The target, the DAC domain of Mycobacterium tuberculosis DNA integrity scanning protein DisA: RPTLREAVARLAPGTGLRDGLERILRGRTGALIVLGHDENVEAICDGGFSLDVRYAATRLRELCKMDGAVVLSTDGSRIVRANVQLVPDPSIPTDESGTRHRSAERAAIQTGYPVISVSHSMNIVTVYVRGERHVLTDS

The starting binder, an antibody Fv: VH: QVQLVQSGAEVKKPGASVKVSCKAFGYTFILYLMHWVRQAPGQGLEWVGWIFPEDDITRYAQKFQGRVTMTRDTSISTAYMELSRLRSDDTAVYYCARTGSDIKADVILYWGQGTMVTVSS VL: DIQMTQSPSSVSASVGDRVTIACQASQSVFNRLNWYQQRPGKAPQLLIYKASSLQSGVPSRFSGSGSGTDFTLTINSLQPEDFATYYCQQSHGTRYTFGGGTKLEIK

Binder residues carry H: (heavy chain) or L: (light chain), target residues have no prefix, and numbering is sequential along each chain. The site centres on the stretch from Cys45 to Val53. Phe49, Leu51, Leu63 and Met66 offer hydrophobic surface, with charged residues such as Glu42, Asp46, Asp52, Arg59, Glu62 and Arg81 around them. Nothing here is measured: all structures and effects on binding are a model's predictions.

## Round 1

What does H:I57V + L:H92Y do to the starting design, our first incumbent?

Result: Computed binding goes down. The shorter H:Val57 keeps Val53 but loses Leu51. L:Tyr92 still lies against Glu42 and adds a backbone hydrogen bond to Ser50, but lacks the histidine's side-chain bond to Arg81. Either loss could be responsible.

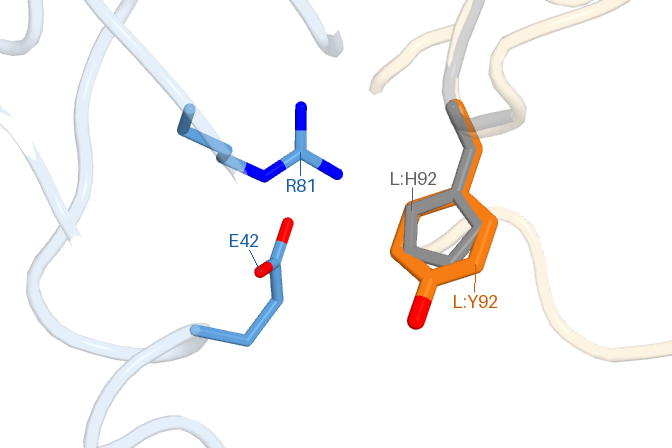
L:H92Y beside Glu42 and Arg81, with the old side chain gray, the new one orange and target residues blue. Each close-up shows one of several predicted models, with close polar atoms joined by dashes; the description keeps to bonds found in a majority of the models.

## Round 2

How do two tyrosines, H:L33Y + H:I57Y, fare?

Result: Computed binding drops sharply. H:Leu33 rests on Phe49, and H:Ile57 on Leu51 and Val53. Larger rings may crowd this hydrophobic patch, but the variant cannot be placed reliably, so its contacts are unknown.

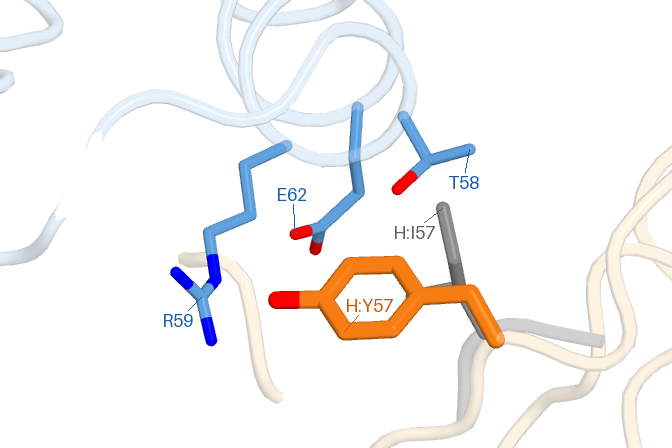
H:I57Y with Thr58, Arg59 and Glu62, the old binder overlaid on the new pose.

## Round 3

What follows from the charge changes in H:R59Y + L:R32E + L:T94K?

Result: Computed binding probably goes down. The binder adopts a different pose, with the new residues facing Arg61 and Lys65 to Asp67. L:Arg32 had paired with Glu42 and bonded to the backbone of Cys45, Gly47 and Gly48. Glutamate can replace neither role, which may contribute to the move.

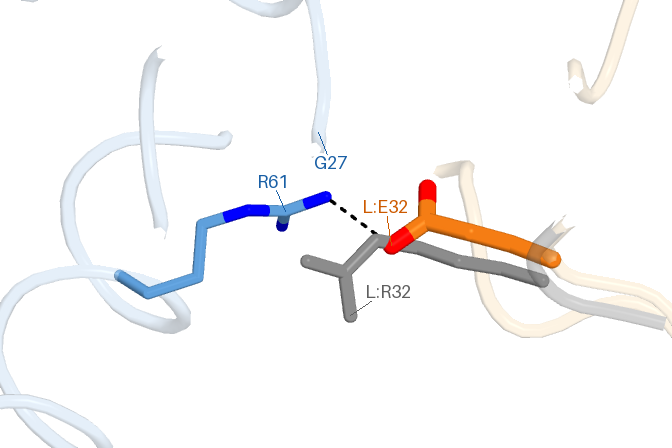
L:R32E with Gly27 and Arg61, the old binder overlaid on the new pose.

## Round 4

How does CDR-H2 respond to H:E54R + H:I57F + H:R59W?

Result: Computed binding falls steeply, and no dependable pose emerges. The original residues meet Glu62, the Leu51 and Val53 pair, and the Asp52 backbone, respectively. Three bulkier side chains may overfill this space, though none can be singled out.

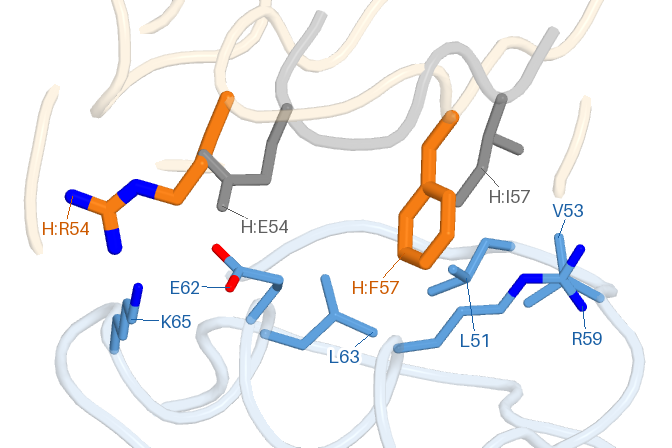
H:I57F and H:E54R among Leu51, Val53, Arg59, Glu62, Leu63 and Lys65.

## Round 5

What is the effect of H:D55T + L:G93H?

Result: Computed binding holds about level. H:Thr55 exchanges the aspartate's salt bridge with Arg59 for contact with Glu62, suggesting that the bridge is dispensable. L:His93, like the glycine, only grazes Ser50.

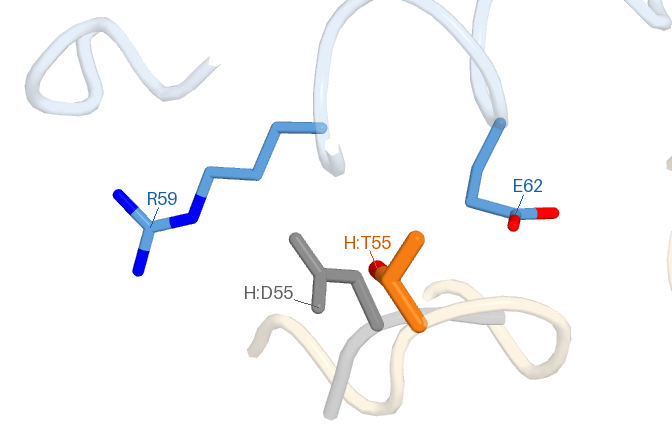
H:D55T beside Arg59 and Glu62.

## Round 6

Where does H:E54H + H:D106I + L:F30Y lead?

Result: Computed binding goes far down. In the incumbent, H:Glu54 touches Glu62, L:Phe30 touches Glu42, and H:Asp106 lies on Phe49 while bonding backbone to backbone with Gly48. A branched isoleucine might disturb that pairing, but without a trustworthy pose the cause stays open.

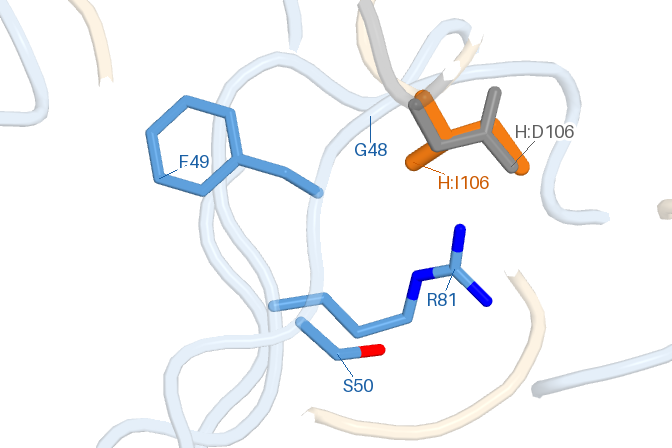
H:D106I with Gly48, Phe49, Ser50 and Arg81.

## Round 7

What happens when CDR-H3 takes H:D102K + H:A105P?

Result: There is little change in computed binding. H:Lys102 gives up hydrogen bonds to Gly48 and Asn83 but removes a negative charge beside Asp67. H:Pro105 keeps the alanine's contacts and adds Gly47. Gains and losses may cancel.

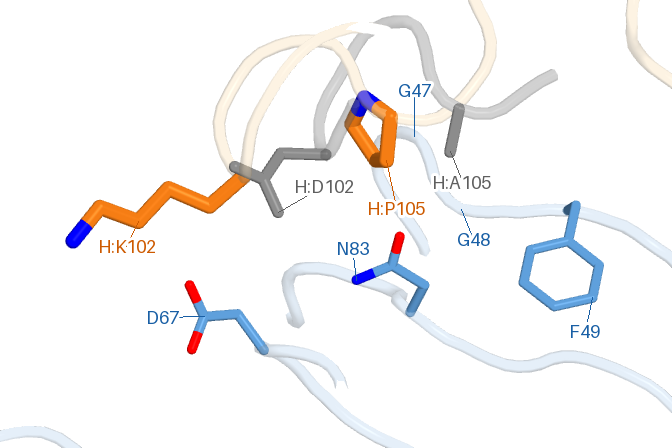
H:D102K and H:A105P near Gly47, Gly48, Asp67 and Asn83.

## Round 8

How does the light chain pair L:F30I + L:H92F compare?

Result: Computed binding stays about the same. Both positions let go of Glu42, and L:Phe92 bonds through its backbone to Ser50, whereas the histidine held Arg81. New heavy chain contacts, including H:Trp50 against Phe49, may compensate.

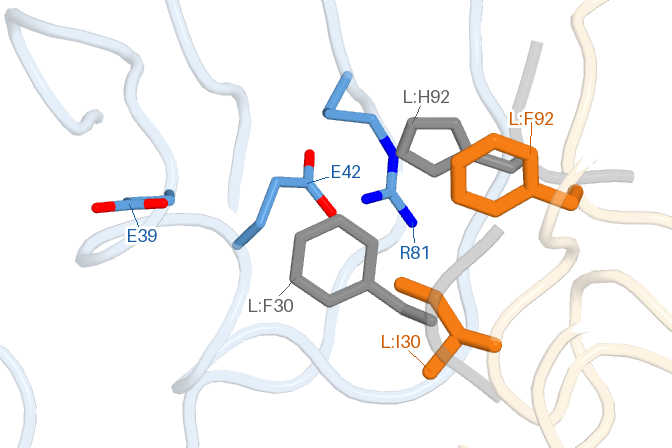
L:H92F and L:F30I with Glu39, Glu42 and Arg81.

## Round 9

What comes of H:D55L + H:D102P + H:I103S?

Result: Computed binding goes up, and this becomes the incumbent. H:Leu55 forgoes the salt bridge and nestles against Arg59, Glu62 and Leu63. H:Pro102 trades its predecessor's hydrogen bonds for contact with Gln85, while H:Ser103 remains peripheral. Broader hydrophobic packing and less repulsion from Asp67 are both plausible contributors.

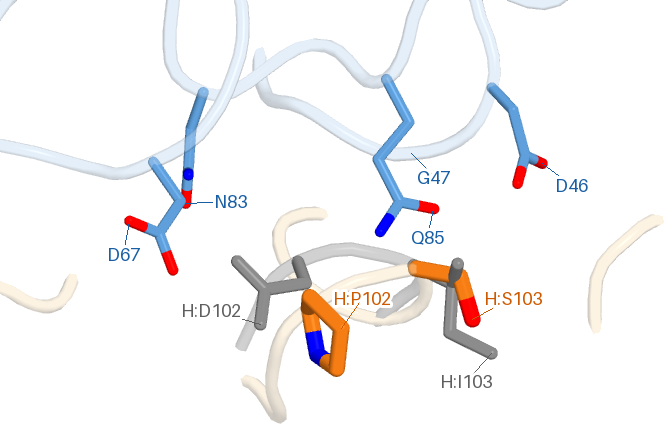
H:D102P and H:I103S near Asp46, Gly47, Asp67, Asn83 and Gln85.

## Round 10

Which way does H:P102F + L:K50N + L:H92S move computed binding?

Result: It goes down. H:Phe102 spreads over Asp67, Gly68, Val84 and Gln85, but L:Asn50 loses the salt bridge to Asp46, and L:Ser92 loses Glu42 and Arg81. The light chain losses seem to outweigh anything the ring adds.

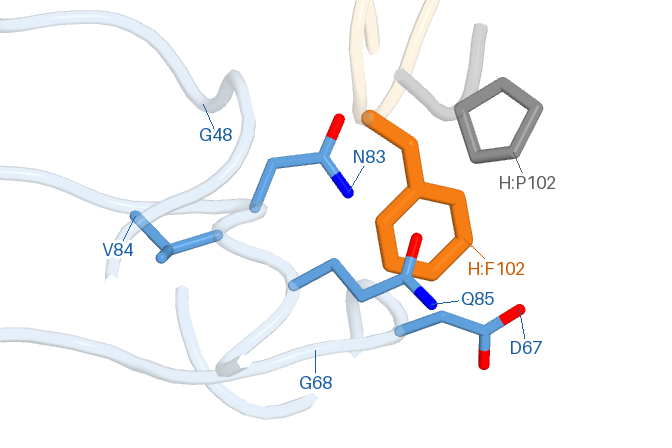
H:P102F among Gly48, Asp67, Gly68, Asn83, Val84 and Gln85.

## Round 11

What about H:R59K + H:P102W?

Result: A slight rise in computed binding makes this the incumbent. H:Lys59 preserves the arginine's hydrogen bond to the Asp52 backbone. H:Trp102 reaches Asp67 and Gly68 as well as Gln85, and restores the backbone bond to Gly48. These additions may help, but the substitutions are not tested separately.

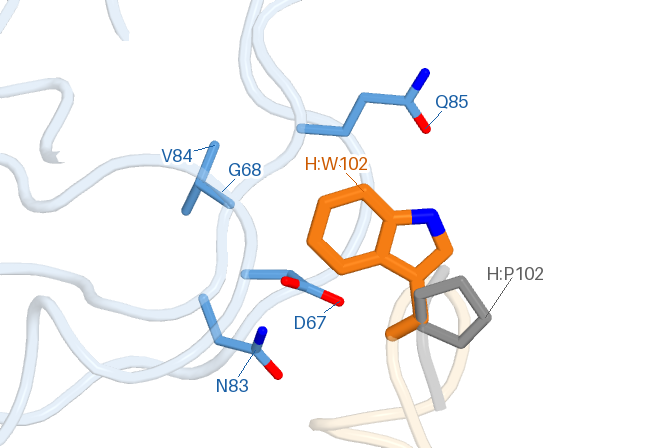
H:P102W with Asp67, Gly68, Asn83, Val84 and Gln85.

## Round 12

What does H:W102K + L:Q55H + L:H92Y change?

Result: Computed binding barely moves. H:Lys102 sheds the tryptophan's packing and backbone bond, and L:His55, like the glutamine, makes no lasting contact. L:Tyr92 leans on Glu42 and Arg81 without the histidine's side-chain hydrogen bonds. A new salt bridge from H:Glu54 to Lys65 may offset the losses.

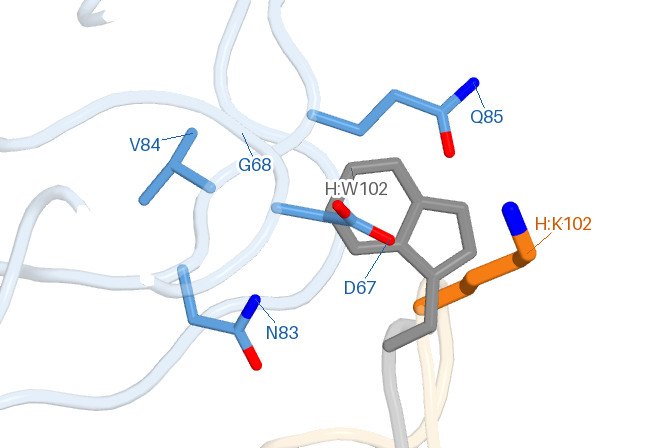
H:W102K with Asp67, Gly68, Asn83, Val84 and Gln85.

## Round 13

How does H:E54L + H:I57V + L:H92Y fare?

Result: Computed binding rises, and all three substitutions carry forward. H:Leu54 replaces a negative charge near Glu62 with packing against Glu62 and Leu63. H:Val57 keeps Val53, and L:Tyr92 keeps Glu42 and the backbone bond to Arg81. Those two substitutions lowered computed binding in round 1, which hints that the leucine helps, although the background has changed too.

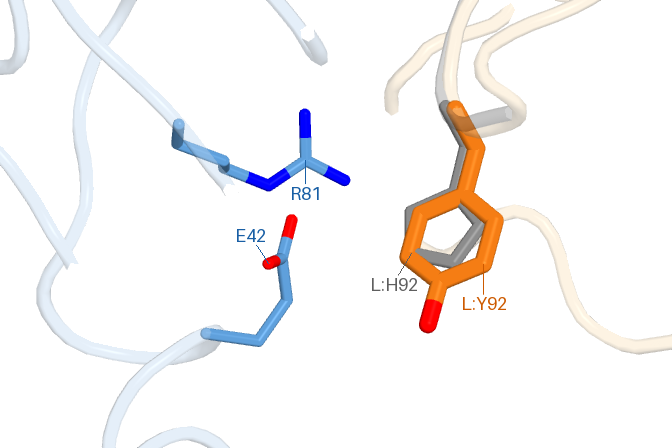
L:H92Y beside Glu42 and Arg81.

## Round 14

What do the smaller residues of H:W102G + L:T94S bring?

Result: Computed binding goes up, giving a new incumbent. H:Gly102 abandons the tryptophan's contacts and only brushes Gly47 and Gly48. L:Ser94 sits against Ser50, keeping the backbone bond but not the side-chain one. Elsewhere, H:Lys59 gains a salt bridge to Asp52. The loops may settle more comfortably, and bulk at H:102 appears unnecessary.

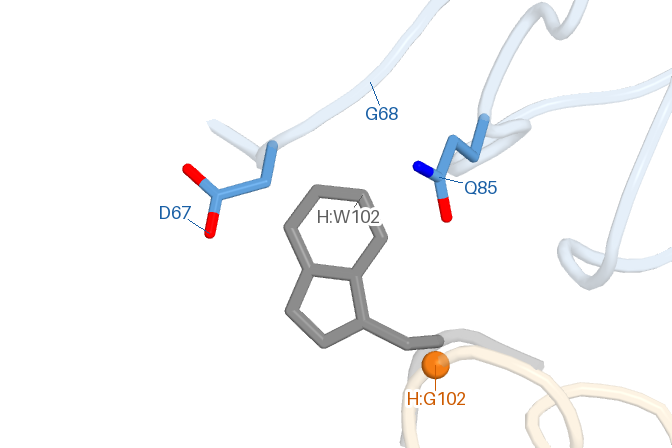
H:W102G near Asp67, Gly68 and Gln85.

## Round 15

What is the net effect of H:L31W + H:L33G + H:L54E?

Result: Computed binding is essentially unchanged. H:Gly33 loses Phe49, and H:Glu54 again puts like charge beside Glu62. In possible compensation, H:Trp31 covers Lys65 and Met66, where leucine hardly reached, and H:Trp50 picks up Phe49.

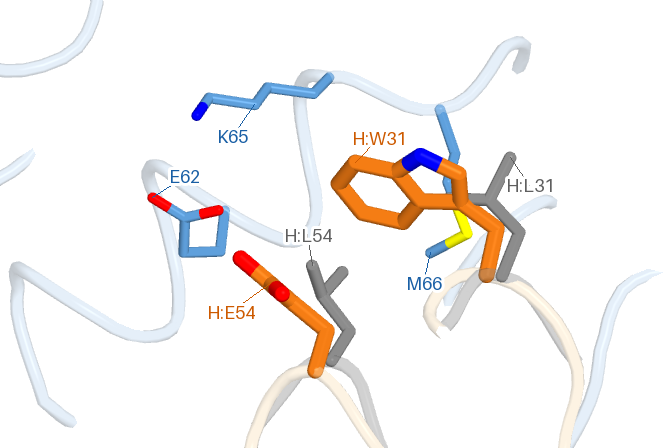
H:L54E and H:L31W with Glu62, Lys65 and Met66.

## Round 16

How does H:K59R + H:S103G compare with the incumbent?

Result: The two are about even in computed binding. H:Arg59 loses the Asp52 salt bridge but still bonds to the backbone of Leu51 and Asp52, so those bonds may matter more than the bridge. H:Gly103, like the serine, scarcely meets the target.

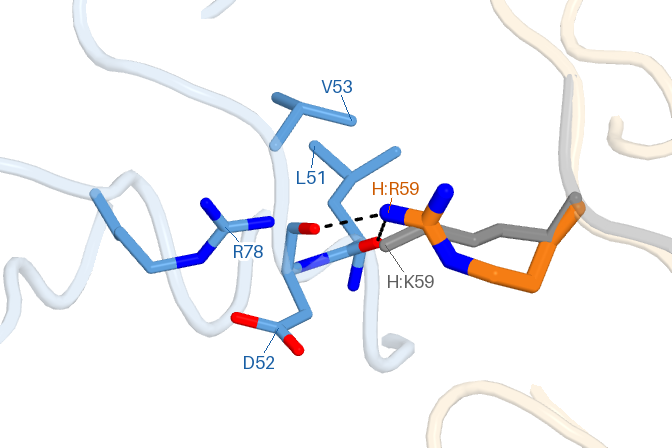
H:K59R beside Leu51, Asp52, Val53 and Arg78.

## Round 17

What follows from H:F52V + L:S91D + L:S94V?

Result: Computed binding takes a large fall. H:Phe52 spans Phe49, Leu63 and Met66, whereas valine reaches only Phe49. L:Val94 loses the bond to Ser50, L:Asp91 finds no steady partner, and H:Lys59 releases Asp52. Uncovering the hydrophobic patch is a likely cause, though not an isolated one.

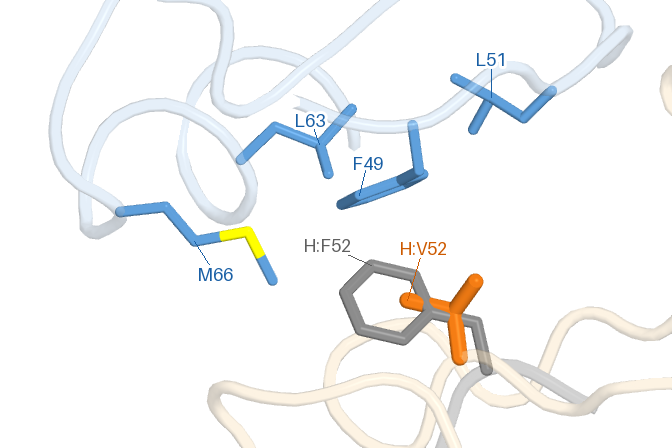
H:F52V among Phe49, Leu51, Leu63 and Met66.

## Round 18

What happens with H:L33Y + H:K59R?

Result: Computed binding goes down sharply. H:Tyr33 touches Leu51 as well as Phe49, and H:Arg59 keeps the bonds to the target backbone. However, L:Arg32 loses its Glu42 salt bridge, and L:Tyr92 its bond to Arg81. Since H:K59R is tolerated in round 16 and H:L33Y also features in round 2, the tyrosine is the likelier cause, perhaps by wedging the binder out of position.

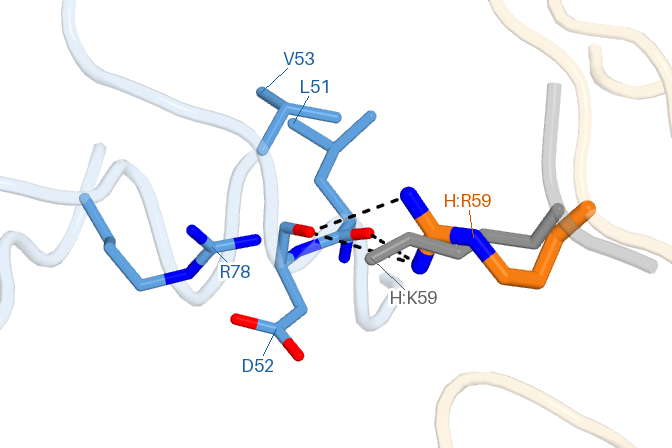
H:K59R with Leu51, Asp52, Val53 and Arg78.

## Round 19

Where does H:D106E + L:Y92L take computed binding?

Result: It goes down. H:Glu106 keeps Gly48 and Phe49 and adds a salt bridge to Arg81. L:Leu92, however, only skims Glu42 and Arg81, and L:Arg32 loses contact with Arg81. The new charge pair apparently does not repay the disturbance to the light chain.

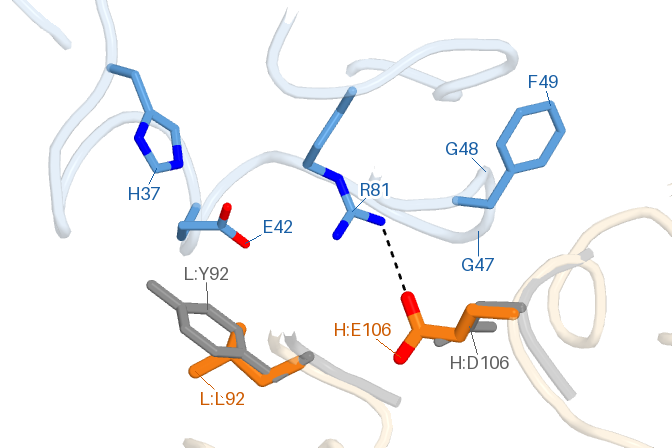
H:D106E and L:Y92L near Glu42, Gly48, Phe49 and Arg81.

## What the predictions favor

The overall best design is the incumbent from round 14: VH: QVQLVQSGAEVKKPGASVKVSCKAFGYTFILYLMHWVRQAPGQGLEWVGWIFPLLDVTKYAQKFQGRVTMTRDTSISTAYMELSRLRSDDTAVYYCARTGSGSKADVILYWGQGTMVTVSS VL: DIQMTQSPSSVSASVGDRVTIACQASQSVFNRLNWYQQRPGKAPQLLIYKASSLQSGVPSRFSGSGSGTDFTLTINSLQPEDFATYYCQQSYGSRYTFGGGTKLEIK

It differs from the start by H:E54L + H:D55L + H:I57V + H:R59K + H:D102G + H:I103S + L:H92Y + L:T94S. Its computed binding is far higher, and its interface is predicted with confidence.

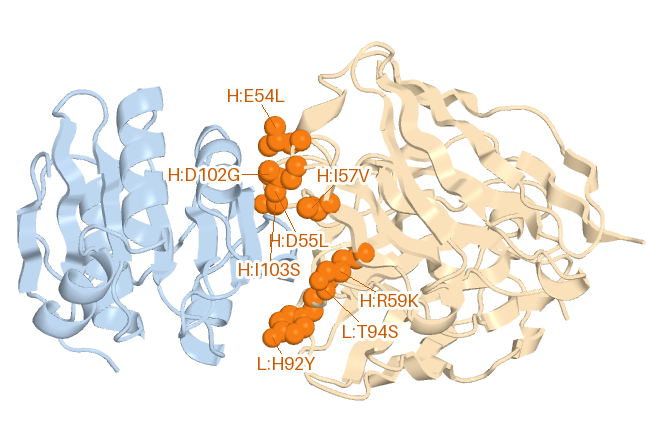
The whole final complex, with the target pale blue, the binder pale orange and side chains that differ from the start as orange spheres.

Because every round combines substitutions, preferences at single positions are inferences. The predictions favor a hydrophobic cover over Phe49, Leu51, Leu63 and Met66, built from aromatic H:Trp50 and H:Phe52 and a modest side chain such as H:Leu33. Aliphatic residues at H:54, H:55 and H:57 extend it toward Glu62 and Val53.

Around that cover, they favor polar contacts with the target's backbone and acids. Lysine or arginine at H:59 bonds to Leu51 and Asp52, while the backbones of H:Asp106 and L:Ser94 hold Gly48 and Ser50. Positive L:Arg32 and L:Lys50 meet Glu42 and Asp46, and a ring suits L:92. H:102 accepts varied residues, with glycine in the best design.

The changes to avoid are those seen in variants with lower computed binding: tyrosine at H:33, aromatic bulk at H:57 or H:59, valine at H:52, isoleucine at H:106, loss of the ring at L:92, and loss of positive charge at L:50 or, less certainly, L:32.